The target was a DUF2171 domain-containing protein from a Deltaproteobacteria bacterium.

Target sequence: MDNQDRPAPPAASAPADQFYRGRIVRLSSGRQSGVVQSYSTGREIPFAFAHVVVLGDKRRFDDLHIATEVAYDVSWTSSGLRISVMKILN

Starting nanobody, numbered sequentially along the chain: QVQLQESGGGLVQPGGSLRLSCAASGSITSIHQGGWYRQAPGKQREPVAISGSGGRIWYAEPVKGRFTISRDNAQNKVYLQMNSLKPEDTAVYYCWLKERGADDPSWGQGTQVTVSS

Co-folded model of the target and the binder:
């Protein structure tokens, strides 16, 4: 009866696609913009969808919802750090 | 404004290999991201491979295991090694680079790759 919690196996040391992972925490349909929260750091990183290189089969702003998971990369822009590449995972 | 020029395209038989190069002209010193797109006749442009920030890499599923993206920071070049080429890889291949501070990528002019028996 002492099935104490055994530790979960260690997560893989690198993600399969090598990009950062996060979820959508804010969207504005009027500006077609939003914010991704990083899973690894918890930081919130904004984006303007028109400037994002979008990958995969889902490529429209309307495919994004609150809590949608994304793979992403970032770059510095004239307005600061932004999501610059995104793949919509769900 | 940065200008990009692709080279290394051509005609090759199925199973063959090509190495594409993307050279940046002008005073570009802070490449942050780069990648390759392709456009086949009658289709929309699609991403192929991305060399992201911090050396992170992404490949489109149809090219995984066959294509390798790499970068030469000293020469400001991005490469795409294409192995085991198939007829469906036939397209114009475009590179893009994004500098630190830019809102949008700079795009190349394209190089034709034709895979035909």
């Amino acid at each position: 009866m002492d099935n104490q919690d055994r530790p979960a196996p260690p997560a893989a040391s690198a993600p399969a696609d090598q990009f950062y992972r996060g979820r959508i925490v804010r969207l504005s349909s009027g500006r077609q913009s939003g914010v991704v929260q990083s899973y690894s750091t918890g930081r919130e990183i904004p984006f303007a969808f028109a400037h994002v290189v979008v990958l995969g089969d889902k490529r429209r702003f309307d495919d994004l919802h609150i809590a949608t998971e994304v793979a992403y990369d970032v770059s510095w822009t004239s307005s600061g750090l932004r999501i610059s590449v995104m793949k919509i995972l769900n | 404004q940065v200008q990009l020029q692709e080279s290394g395209g051509g005609l090759v038989q199925p199973g063959g290999s090509l190495r594409l190069s993307c050279a940046a002209s002008g005073s570009i010193t802070s490449i942050h991201q780069g990648g390759w797109y392709r456009q086949a006749p009658g289709k929309q442009r699609e991403p192929v491979a991305i060399s992201g920030s911090g050396g992170r890499i992404w490949y489109a599923e149809p090219v995984k295991g066959r294509f390798t993206i790499s970068r030469d920071n000293a020469q400001n070049k991005v490469y795409l090694q294409m192995n085991s080429l198939k007829p469906e890889d036939t397209a114009v291949y475009y590179c893009w680079l994004k500098e630190r501070g830019a809102d949008d990528p700079s795009w190349g002019q394209g190089t034709q790759v034709t895979v035909s028996s």

All structures were modelled, and every effect on binding reported here came from a computed assessment of the interface rather than from an experiment.

## Asp104 to Pro

Mutating Asp104 to Pro in CDR3 was predicted to weaken binding relative to the baseline, the best design so far, which here was the starting nanobody. The aspartate had hydrogen-bonded to target His51, whereas proline only rested against it. The neighbouring binder residue, Asp103, turned to His51 and gave up its hydrogen bonds to target Ser78, suggesting that the rigid proline had rearranged the loop.

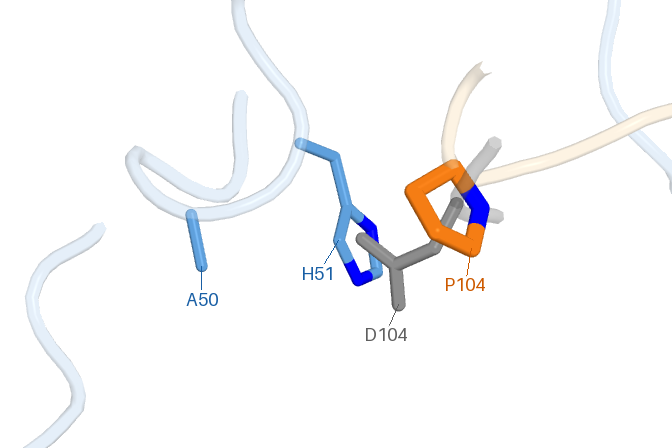
Asp104 to Pro beside target Ala50 and His51, with the old side chain in gray, the new one in orange and target residues in blue. Dashes in these pictures mark polar contacts in a single prediction; only those that persist from model to model count as bonds in the text.

## Gln33 to Tyr

The CDR1 mutant Gln33 to Tyr scored below the baseline. Glutamine had hydrogen-bonded to target Asp73, Ser84 and the backbone of Val74. Tyrosine exchanged these bonds for packing against Ser84 and Val85, while binder Lys98 and Arg100 lost their packing on target Ser75 and Trp76. A bulky ring appeared to suit this polar site less well than a flexible amide.

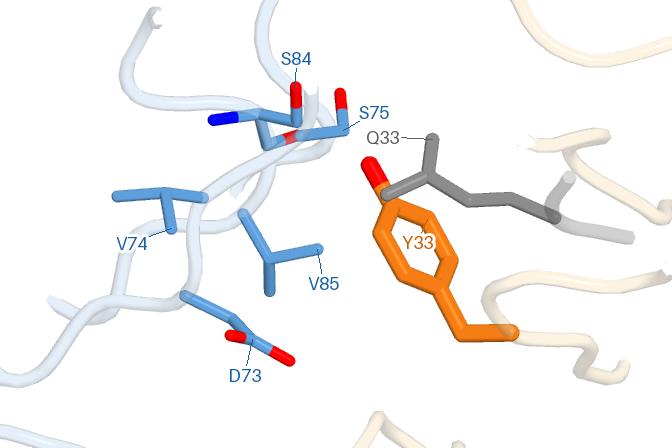
Gln33 to Tyr among target Asp73, Val74, Ser75, Ser84 and Val85.

## Asp104 to Val

Changing Asp104 to Val left predicted binding about the same, and aspartate was retained. Like proline, valine lay against target His51 without a hydrogen bond, but this time binder Asp103 kept its hold on target Ser78. The earlier penalty therefore probably reflected the disturbance of the loop more than the loss of the aspartate.

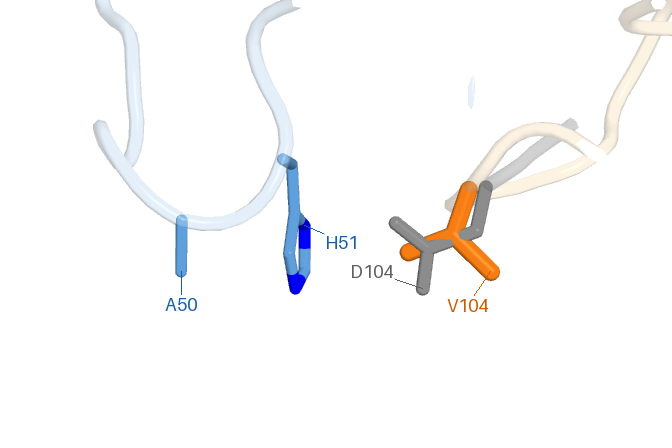
Asp104 to Val next to target Ala50 and His51.

## Arg100 to Leu

With Arg100 mutated to Leu in CDR3, the design scored level with the baseline, which stayed in place. Both side chains leaned on target Trp76, although binder Lys98 no longer packed against target Ser75 in the mutant. The contact with the indole ring seemed to need no positive charge.

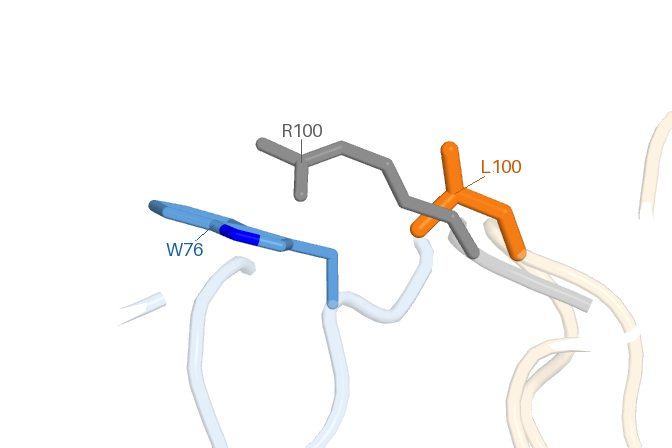
Arg100 to Leu alongside target Trp76.

## Gly55 to Tyr and Trp58 to Leu

Together, the CDR2 mutations Gly55 to Tyr and Trp58 to Leu were expected to hurt binding. Tyrosine only grazed target Gln18, as glycine had. Leucine preserved the tryptophan's contacts with target Phe19 and Leu55 and also reached Asp17. A smaller side chain may have covered this hydrophobic patch less fully, or the loop may have needed glycine's flexibility, but the two mutations were not tested apart.

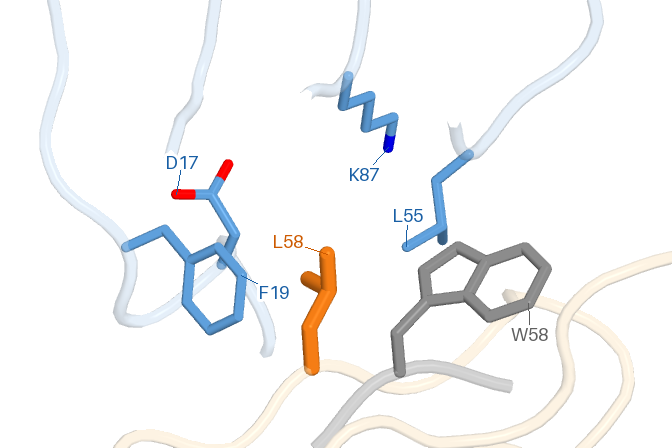
Trp58 to Leu near target Asp17, Phe19, Leu55 and Lys87.

## Gly101 to Pro

Mutating Gly101 to Pro in CDR3 was predicted to weaken binding greatly. The glycine backbone had formed hydrogen bonds with the backbone of target Trp76 and Ser78. The mutant could not be placed reliably on the target, so its contacts were unknown. Proline lacks an amide hydrogen and restricts backbone angles, and it may have denied the loop the shape needed to lie along this segment.

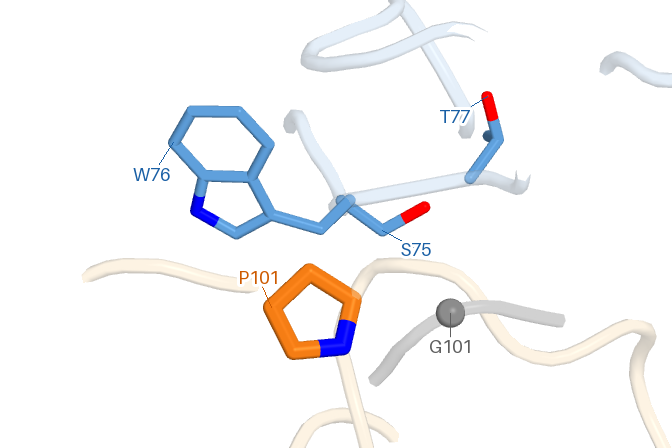
Gly101 to Pro, with the mutant superimposed on the earlier design's pose, beside target Ser75, Trp76 and Thr77.

## Ile57 to Arg and Trp58 to Tyr

Pairing Ile57 to Arg with Trp58 to Tyr in CDR2 made no appreciable difference to predicted binding, and neither was kept. Arginine, like isoleucine, merely brushed the target around Asp17 and Gln18. Tyrosine took over the packing on target Phe19 and Leu55, consistent with this patch accepting either aromatic ring.

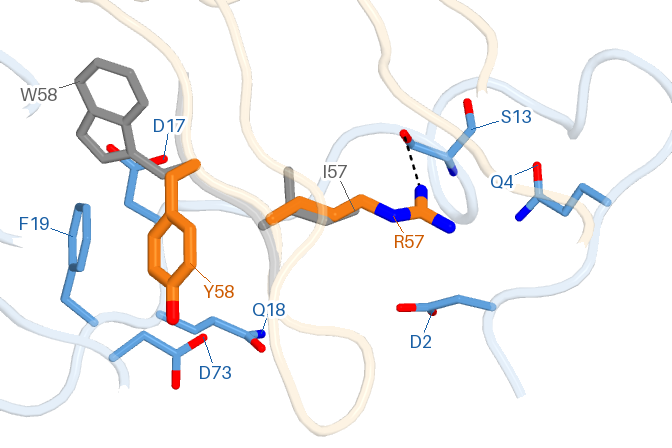
Trp58 to Tyr and Ile57 to Arg, with the old binder superimposed on the new pose, shown with target residues including Asp17, Gln18 and Phe19.

## Ile57 to Gln and Pro105 to Phe

The mutant combining Ile57 to Gln in CDR2 with Pro105 to Phe in CDR3 scored about the same as the baseline and was not adopted. Position 57 again stayed at the fringe of the interface. Phenylalanine packed against target Val53 and Ser84, where proline had only skimmed Val53, but binder Arg100 lost its packing on target Trp76. The added contact brought no net gain.

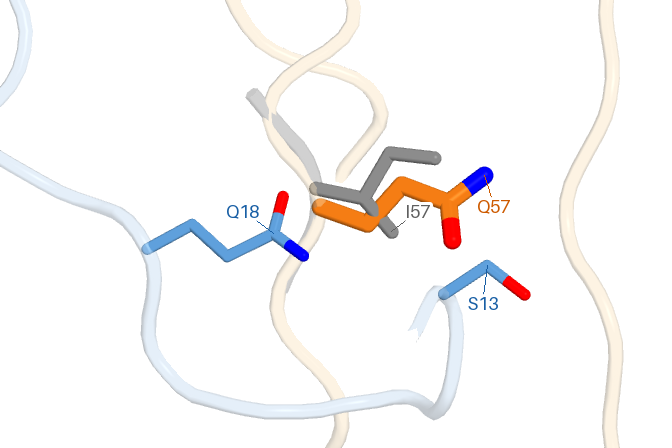
Ile57 to Gln near target Ser13 and Gln18.

## Trp96 to Met

Mutating Trp96 to Met in CDR3 was predicted to strengthen binding, and this mutant became the baseline. Tryptophan had made only glancing contact with target Val85, whereas methionine settled against Val53, which framework Tyr37 of the binder relinquished. Binder Lys98 left target Ser75 to hydrogen-bond with the backbone of His51, and binder His32 gained a bond to the backbone of target Trp76. The flexible side chain may have allowed the surrounding residues to seat better.

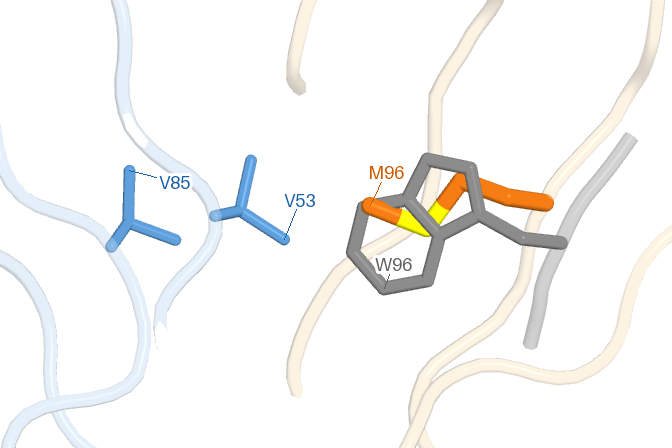
Trp96 to Met with target Val53 and Val85.

## Ile50 to Tyr and Lys98 to Trp

The double mutant Ile50 to Tyr in CDR2 and Lys98 to Trp in CDR3 scored above the Met96 baseline and replaced it. Tyrosine kept the isoleucine's packing on target Phe19 and Leu55, extended it to Val85 and hydrogen-bonded to Asp73. A ring tipped with a hydroxyl plausibly suited this hydrophobic patch with an acidic edge. Tryptophan gave up the lysine's bond to target His51 but packed on Val53 as well as Ser84.

The binder also shifted on the target, so that its Tyr37 regained Val53 and hydrogen-bonded to the backbone of Val54, while some CDR1 and CDR2 contacts lapsed. The gain could not be assigned to either mutation alone.

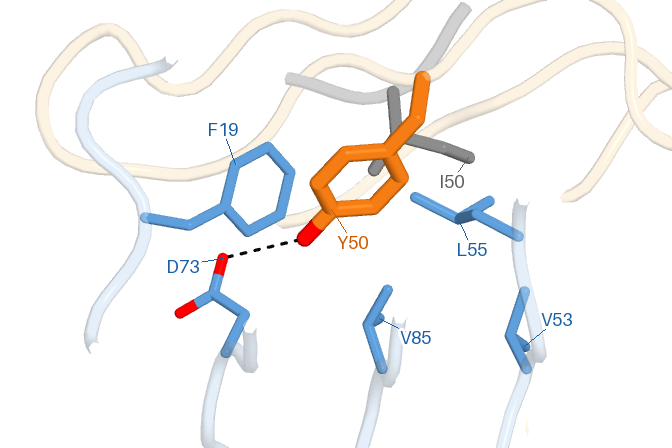
Ile50 to Tyr among target Phe19, Val53, Leu55, Asp73 and Val85.

## Arg56 to Asn and Gly101 to Asn

Introducing Arg56 to Asn in CDR2 with Gly101 to Asn in CDR3 was expected neither to help nor to hurt, and the baseline was unchanged. Asn56 still lay against target Gln18 and Phe19 but lost the arginine's contact with Tyr20 and its salt bridge to Asp73. Asn101 lacked the glycine's backbone bond to target Trp76.

Binder Ser53 regained a backbone hydrogen bond to target Asp73, perhaps in partial compensation. The tolerance of asparagine at 101 suggested that proline's penalty had come from its constrained backbone more than from a missing hydrogen bond.

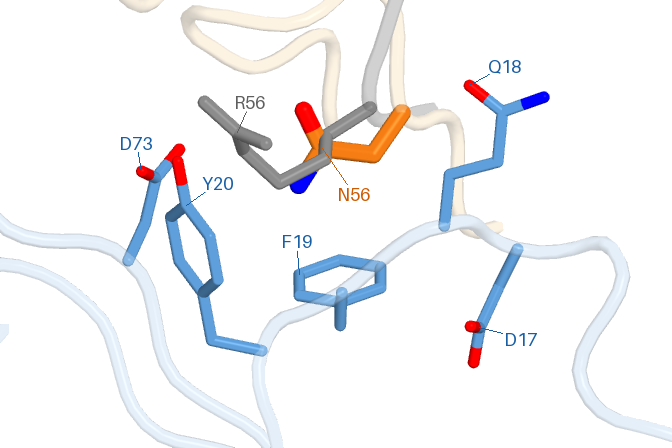
Arg56 to Asn near target Asp17, Gln18, Phe19, Tyr20 and Asp73.

## Met96 to Trp

Reverting Met96 to Trp was predicted to strengthen binding, and the mutant was carried forward as the baseline. Tryptophan now packed on target Val53, as methionine had, while binder Trp98 withdrew from that residue. The backbone of framework Arg45 also gained a hydrogen bond to target Arg59. Since the opposite mutation had helped earlier, the preference at position 96 apparently depended on its surroundings: with Tyr50 and Trp98 present and the binder repositioned, the large ring could reach Val53.

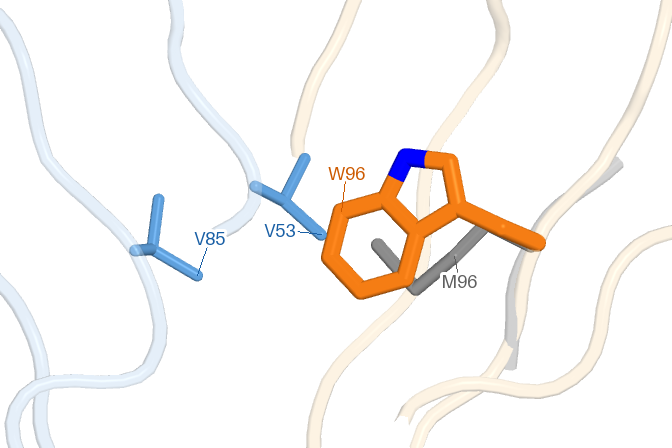
Met96 to Trp with target Val53 and Val85.

## Gly54 to Arg

The CDR2 mutation Gly54 to Arg had no clear effect on predicted binding and was not retained. Glycine had lain at the margin of target Gln18, and arginine added only a light touch on Tyr20. The position seemed to have room for a long side chain but little for it to engage.

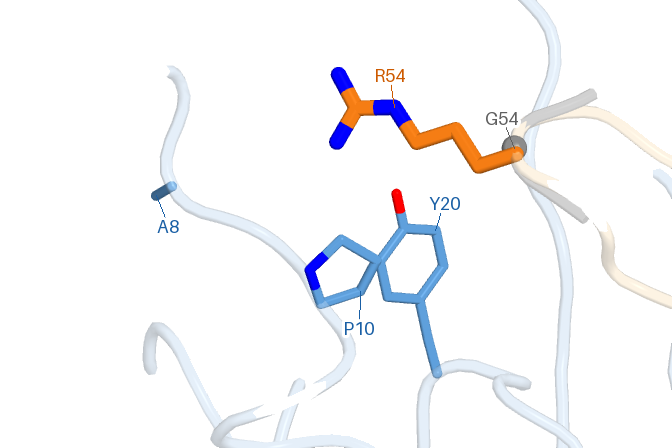
Gly54 to Arg with target Ala8, Pro10 and Tyr20.

## Gln33 to Asn

Shortening Gln33 to Asn was expected to hurt binding. Asparagine preserved the hydrogen bonds to target Ser84 and the Val74 backbone, added a bond to Ser75 and packed against Val85. However, binder His32 lost its own bond to Ser75, and binder Asp104 lost its bond to target His51. The shorter amide may have made its contacts at the expense of other residues. With tyrosine also disfavoured, the site appeared to select for glutamine's length as well as its polarity.

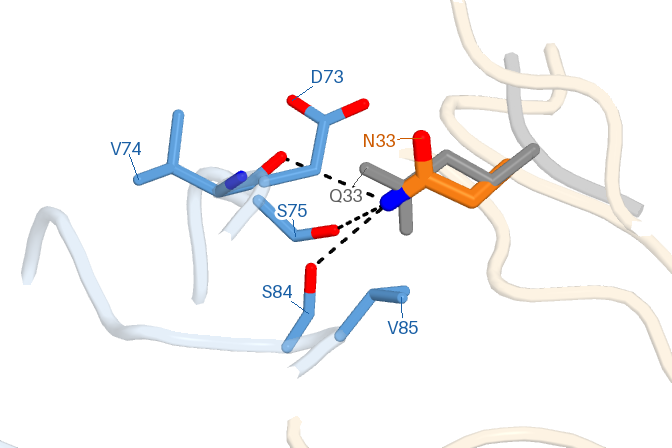
Gln33 to Asn among target Asp73, Val74, Ser75, Ser84 and Val85.

## Gln33 to Asn and Gly54 to Arg

Combining Gln33 to Asn with Gly54 to Arg also gave a mutant that scored below the baseline. Each new side chain made the same contacts as it had alone. Binder His32 again lost its hold on target Ser75, and the bond from binder Arg45 to target Arg59 disappeared, despite new CDR3 contacts with target His51, Trp76 and Ser78. Because Arg54 alone had been neutral, Asn33 was the likelier cause.

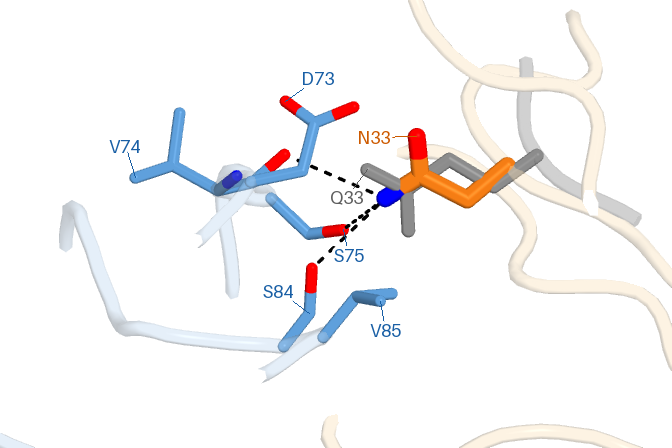
Gln33 to Asn in the double mutant, with target Asp73, Val74, Ser75, Ser84 and Val85.

## Tyr50 to Gln

Replacing Tyr50 with Gln was predicted to weaken binding severely. Glutamine still touched target Leu55 and Val85 but lost the packing on Phe19 and the hydrogen bond to Asp73. Binder Gln33 and Ser53 bonded to Asp73 instead, while binder Arg45 and Pro105 lost contacts with target Arg59 and Val53. The size of the drop despite these new hydrogen bonds suggested that covering the hydrophobic patch was central to the role of Tyr50.

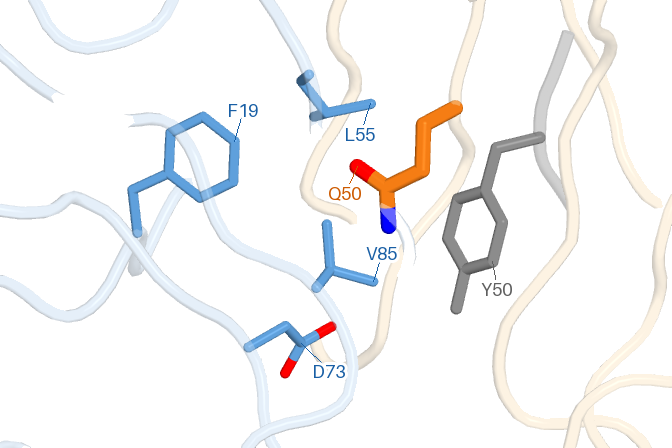
Tyr50 to Gln among target Phe19, Leu55, Asp73 and Val85.

## The final design and the target's preferences

The best design overall was the baseline obtained by restoring Trp96. It differed from the starting nanobody only by Ile50 to Tyr and Lys98 to Trp, yet scored far above it, and its interface was modelled with confidence.

Final sequence: QVQLQESGGGLVQPGGSLRLSCAASGSITSIHQGGWYRQAPGKQREPVAYSGSGGRIWYAEPVKGRFTISRDNAQNKVYLQMNSLKPEDTAVYYCWLWERGADDPSWGQGTQVTVSS

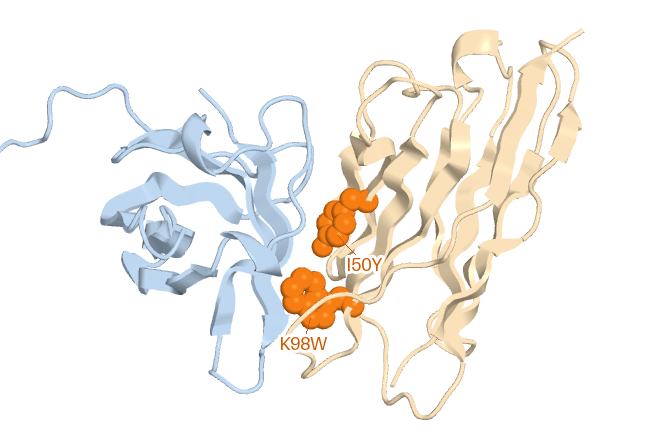
The whole final complex, with the target in pale blue, the binder in pale orange and the side chains that differ from the start as orange spheres.

The predictions favoured aromatic cover of the target's hydrophobic surface at Phe19, Val53, Leu55 and Val85. Binder Tyr50 had the clearest support, covering much of this surface while hydrogen-bonding to target Asp73, and a ring at position 58 appeared to suit Phe19 and Leu55. Framework Tyr37 and Trp96 met target Val53, although tryptophan at 96 was preferred to methionine only once Tyr50 and Trp98 were present. Trp98 rested on target Ser84, but its separate contribution was untested.

On the polar side, the predictions favoured glutamine at binder position 33, bonded to target Val74 and Ser84, with His32 engaging target Ser75. They also favoured a CDR3 pliable enough to follow the target from Trp76 to Ser78. Binder positions 54, 56, 57, 100 and 105 accepted other side chains, some only tested in pairs, without a net gain. The changes to avoid were proline at 101 or 104, a bulkier or shorter residue at 33, the pairing of Tyr55 with Leu58, and a smaller polar side chain in place of the ring at 50.